Scientist: The target is the succinate dehydrogenase/fumarate reductase iron-sulfur subunit.

Its sequence is: MMSLKGKKQNFLITRGEGDDSVMQDYEIELDEGMVVLDCVHRIQHEQEPDLAVRWNCKAGKCGSCSAEINGRPRLMCMTRMSDVVEEVSEGEPIDVRPMKTFPHVKDLVTDVSWNYEVAQRIKPINGPSEMDWEFNQMEADRVQHFRECIECFLCVNTCHVLRDHELFDDFAGPRNLVRLAQYEMHPLDVEDRIPEIKKEFGVEYCNITRCCTEVCPAGIQITDDAIIQLKERVVDRYYDPLQRIWRTITRQKVRY

The starting nanobody, numbered sequentially along the chain, is: EVQLVESGGGLVQPGGSLTLSCAASGFTISTLDLAWYRQAPGKKRELVAGINRNGRTRYMDSVKGRFTISRDNAKNSVYLQMNSLRAEDTAVYYCAADDYYGYPYKIYWGQGTLVTVSS

Colleague: Every structure and binding outcome here is a computed prediction, with no assay behind it.

Scientist: In the binder's CDR3, Y105 lies against target E68, G71 and R97 and hydrogen-bonds to D95 and R97. Does Y105K tend to improve or spoil binding?

Colleague: It is predicted to spoil it badly, so the starting design remains the template. No reliable pose emerges. A thin, flexible lysine probably cannot replace both the ring's packing and its hydroxyl's bonds.

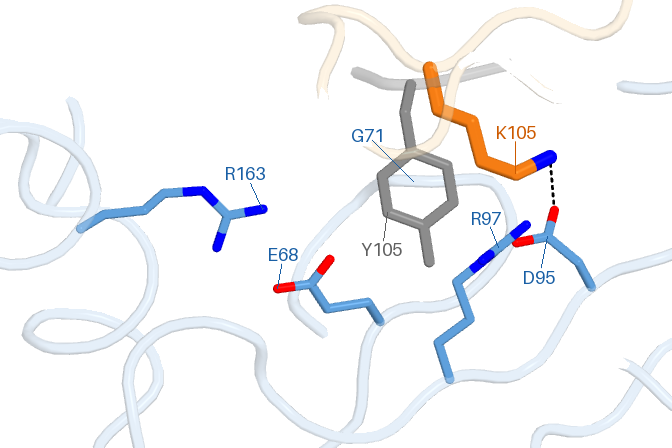
Binder substitution Y105K, with the old side chain gray, the new one orange, and target E68, G71, D95 and R97 blue. The close-ups each come from a single predicted structure, whose polar contacts are dashed; the text follows the consensus of the predictions, so the two can differ.

Scientist: Binder L32, in CDR1, has no consistent target contact, while P104, in CDR3, rests on target G71 and R72. Would a variant with L32Y and P104Y lose grip?

Colleague: No, its predicted grip tightens, and it becomes the template. Binder Y32 still has no stable partner, but Y104 hydrogen-bonds to target T158. The pose shifts, and binder Y103 gains packing against target H160 and hydrogen bonds with R163 and the T158 backbone. Binder Y37, R58 and Y100 give up contacts with target M23, D20 and K100, respectively. Removing proline may let the loop settle differently, though neither substitution can be credited alone.

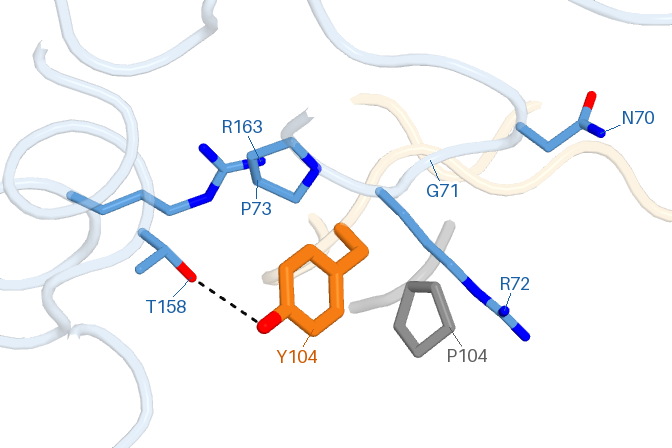
Binder substitution P104Y, with target G71, R72, T158 and R163.

Scientist: Binder Y105 now sits against target E68, R97 and K100. Does binding get worse or better with Y105E?

Colleague: Much worse, the prediction says, and the template stays. There is no dependable pose, but glutamate plausibly sacrifices the ring's packing while bringing a negative charge near target E68.

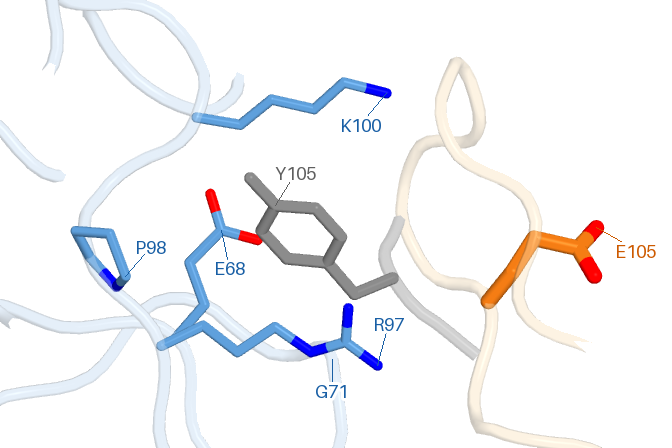
Binder substitution Y105E, overlaid on the template's pose, with target E68, R97 and K100.

Scientist: Binder I107, also in CDR3, leans on target D95. Does the I107H variant bind less well than the template?

Colleague: Yes, far less well in the prediction, so isoleucine stays. The binder cannot be placed with confidence. A flat, polar ring may fit poorly where a branched hydrocarbon sits.

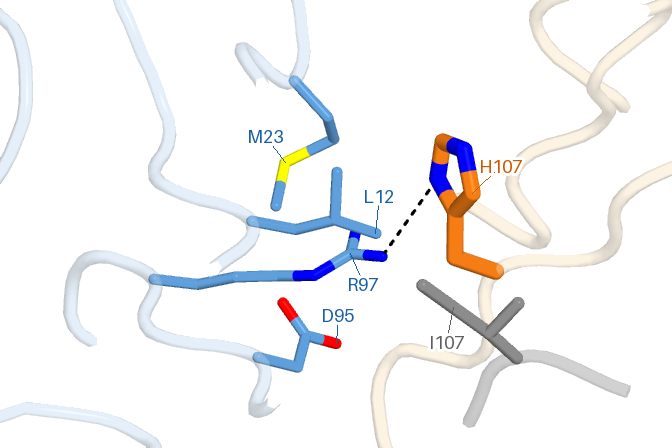
Binder substitution I107H, with target L12, D95 and R97.

Scientist: With binder Y105 against target E68, R97 and K100, and binder I107 against target D95, would Y105Q plus I107E tighten or loosen the grip?

Colleague: Loosen it sharply, as modelled, and neither is kept. No trustworthy pose results. Lost ring packing or repulsion between the new glutamate and target D95 could each contribute.

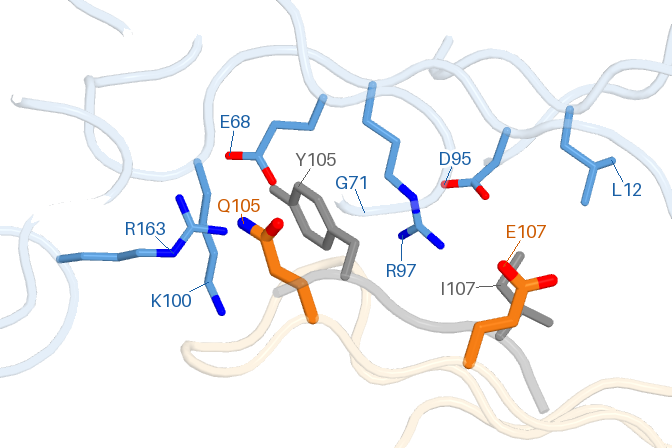
Binder substitutions Y105Q and I107E, overlaid on the template's pose, with target E68, D95, R97 and K100.

Scientist: Binder Y104 hydrogen-bonds to target T158. Does Y104T tend to improve or spoil binding?

Colleague: It is expected to spoil it severely, so tyrosine stays. The pose becomes uncertain. Threonine also has a hydroxyl, but its shorter reach or different backbone preferences may not suit this loop.

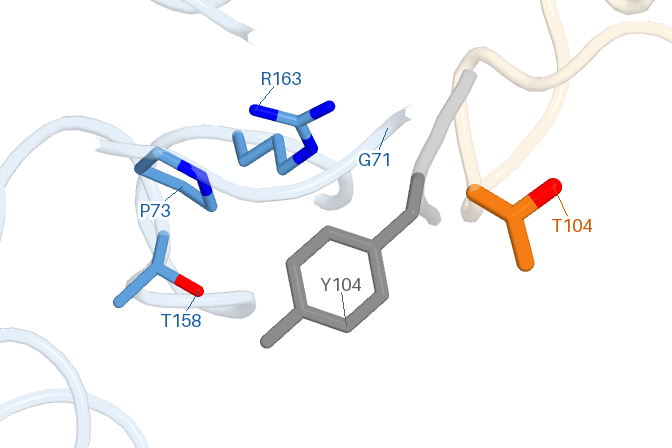
Binder substitution Y104T, with target G71, P73, T158 and R163.

Scientist: Binder Y100, in CDR3, only grazes target K100. Would the Y100H variant lose grip?

Colleague: No, its computed grip tightens, making it the new template. Binder H100 hydrogen-bonds to target R97. Neutral histidine has a ring nitrogen that can accept a bond from arginine, so the gain likely comes from trading a marginal contact for a specific one.

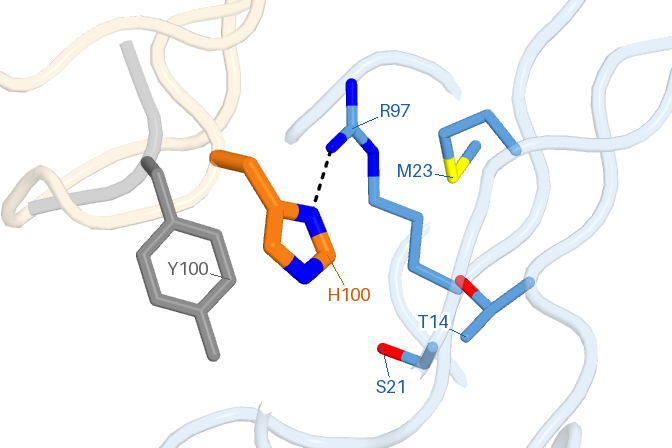
Binder substitution Y100H, with target T14, S21, M23 and R97.

Scientist: In CDR3, binder D98 forms a salt bridge with target R97, and binder Y105 still touches target E68, R97 and K100. Does binding get worse or better with D98Q plus Y105L?

Colleague: Far worse, by prediction, and both are dropped. No convincing pose is found. The pair removes a charge and a ring from around target R97, and either loss might be responsible.

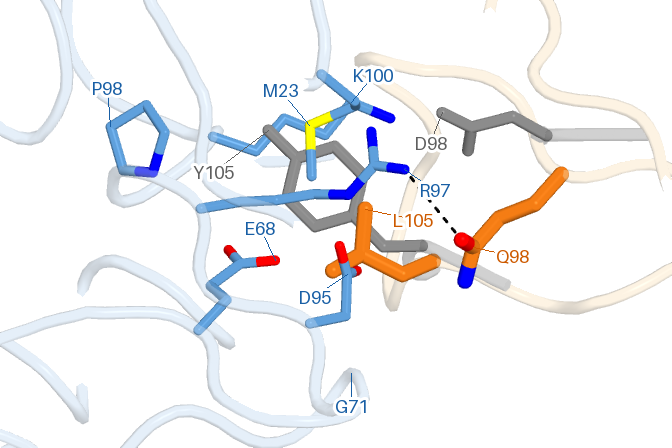
Binder substitutions D98Q and Y105L, with target E68, D95, R97 and K100.

Scientist: Starting again from binder Y105 against target E68, R97 and K100, does the Y105R variant bind less well than the template?

Colleague: No, it is predicted to bind far better, and it becomes the template. Binder R105 keeps that packing, forms a salt bridge with target E68 and hydrogen-bonds to the target's P98 backbone, while its own backbone bonds to target R97. Binder Y103 also gains a hydrogen bond to target T158.

These gains apparently outweigh the nearby positive charges of target R97 and R163. Arginine's flat guanidinium group can pack like a ring while donating hydrogen bonds in several directions. Lysine lacks that shape, which may explain its result, although that substitution is on the starting template.

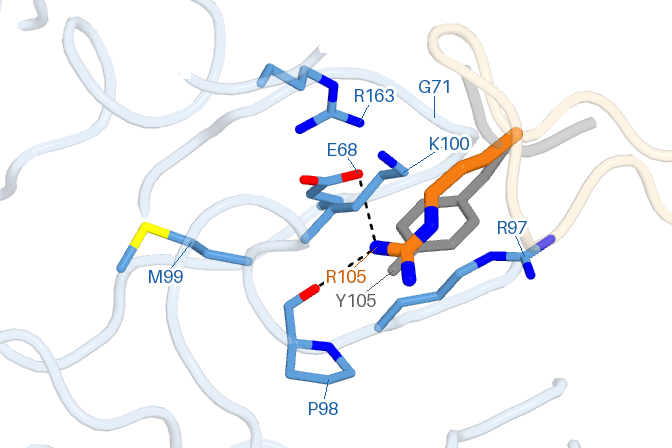
Binder substitution Y105R, with target E68, R97, P98, K100 and R163.

Scientist: Binder R105 now engages target E68, R97, P98 and K100. Would R105N tighten or loosen the grip?

Colleague: Loosen it greatly, as computed, so arginine stays. No pose is credible. Asparagine is uncharged and probably too short to span those partners.

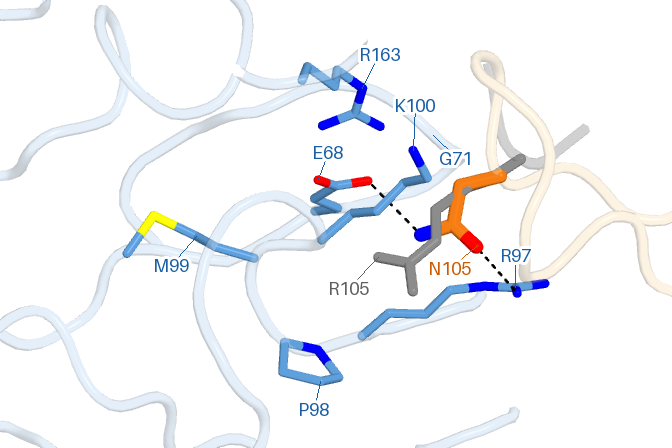
Binder substitution R105N, with target E68, R97, P98 and K100.

Scientist: From that same arginine, with its bridge to target E68, does R105Q tend to improve or spoil binding?

Colleague: It spoils predicted binding by a wide margin and is not kept. Binder Q105 still rests against target R97 and K100, but the salt bridge and hydrogen bonds disappear. That remaining packing seems insufficient.

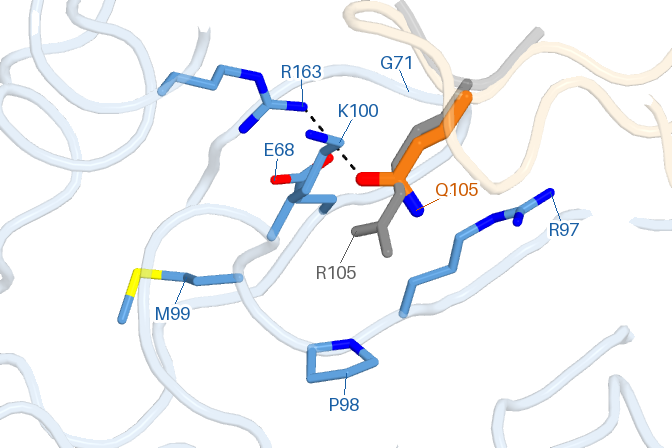
Binder substitution R105Q, with target E68, R97, P98 and K100.

Scientist: Binder R58, in CDR2, touches target V22 and bonds to the M23 backbone. Binder Y103, in CDR3, nestles against target T158, H160, R163 and D164, hydrogen-bonding with T158 and R163. Would a variant with R58V and Y103V lose grip?

Colleague: Yes, its modelled grip loosens drastically, and the template stands. Binder V58 keeps only target V22, while binder V103 keeps target D164 and its backbone bond to R163. Binder L47 and H100 gain contacts with target D25 and T14, respectively, but binder R45 and R105 lose bonds to target G91 and R97. Short, nonpolar valines cannot supply the original side chains' hydrogen bonds, a likely cost that cannot be assigned to either position alone.

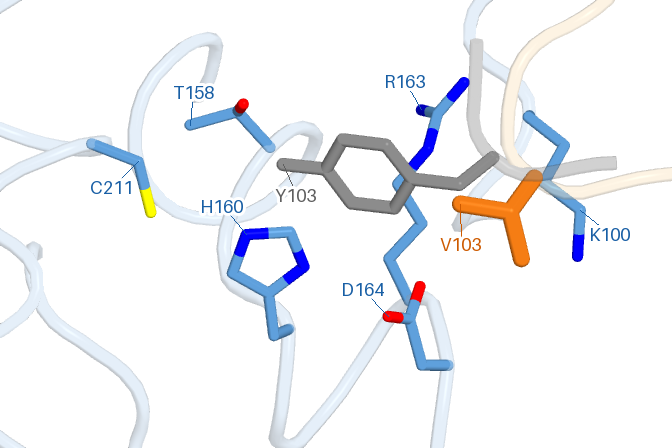
Binder substitution Y103V, with target T158, H160, R163 and D164.

Scientist: Binder I107 still rests on target D95. Does binding get worse or better with I107L?

Colleague: Much worse, according to the prediction, so isoleucine remains. Leucine only brushes target L12, D95 and R97. Together with the histidine result, this suggests that isoleucine's branching near the backbone matters, though the small contact change hardly explains so large a drop.

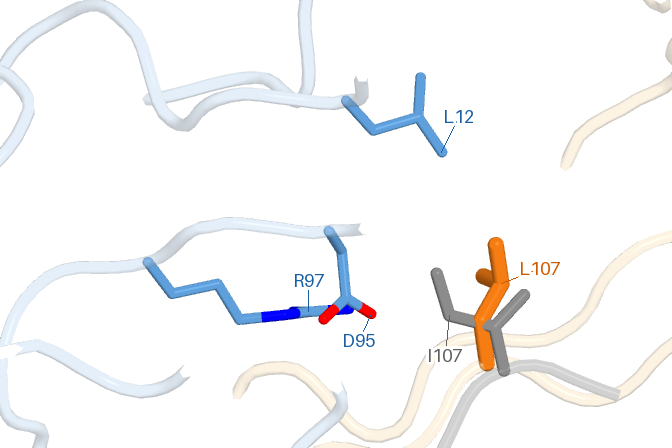
Binder substitution I107L, with target L12, D95 and R97.

Scientist: Binder D98 pairs its charge with target R97. Does the D98W variant bind less well than the template?

Colleague: Yes, predicted binding is far weaker, and aspartate stays. Tryptophan lies against target L12 and the pose moves. Binder L47, N52 and R53 pick up target D25, V22 and D19, respectively, while binder Y37 loses target L12 and binder K44 loses target D25 and E27. The added bulk and missing salt bridge to target R97 probably cost more than the new contacts return.

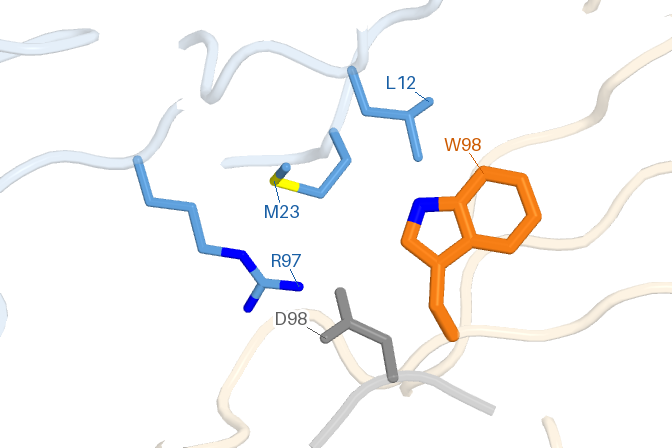
Binder substitution D98W, with target L12, M23 and R97.

Scientist: Binder H100 bonds to target R97, and binder Y103 contacts target T158, H160, R163 and D164. Would H100D plus Y103T tighten or loosen the grip?

Colleague: Loosen it a great deal, as predicted, so neither carries forward. Binder D100 forms a salt bridge with target R97, and binder T103 bonds with target R163 and D164 but misses T158 and H160. Both variants lacking this tyrosine fare badly, suggesting its reach matters, but neither isolates it.

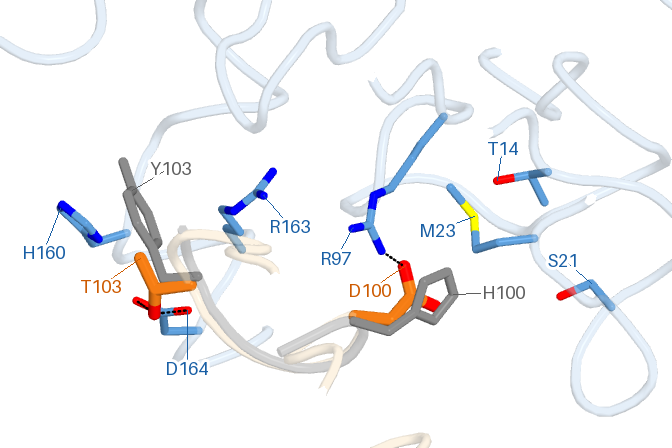
Binder substitutions H100D and Y103T, with target R97, H160, R163 and D164.

Scientist: Which design is best overall?

Colleague: The one carrying L32Y, Y100H, P104Y and Y105R. It is predicted to bind far better than the start, with a confidently modelled interface.

Its sequence is: EVQLVESGGGLVQPGGSLTLSCAASGFTISTYDLAWYRQAPGKKRELVAGINRNGRTRYMDSVKGRFTISRDNAKNSVYLQMNSLRAEDTAVYYCAADDHYGYYRKIYWGQGTLVTVSS

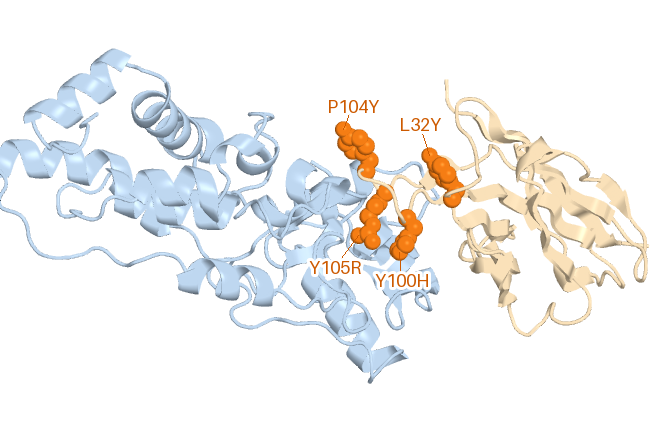
The whole final complex, with the target pale blue, the binder pale orange and side chains differing from the start as orange spheres.

Scientist: What does this target want from a binder?

Colleague: The predictions favor a CDR3 that surrounds target R97, with aspartate at binder position 98 for a salt bridge, histidine at 100 for a hydrogen bond, and arginine at 105 to pack there while reaching target E68 and P98. They favor isoleucine at 107 against target D95 and, less certainly, tyrosine at 103 against the helical patch around target T158. Tyrosine is also preferred to threonine at 104, although it is not among the final design's contacts.

Around that loop, binder framework residues Y37, K44, R45 and W109 meet target L12, D25, G91 and P93, respectively, while CDR2's R56 and R58 hold target D20 and M23. None of these is changed on its own.

The predictions argue against shorter or acidic side chains at binder position 105, tryptophan at 98 and shrinking the loop's tyrosines. They also caution against treating similar residues as interchangeable, whether leucine for isoleucine at 107 or, probably, lysine for arginine at 105.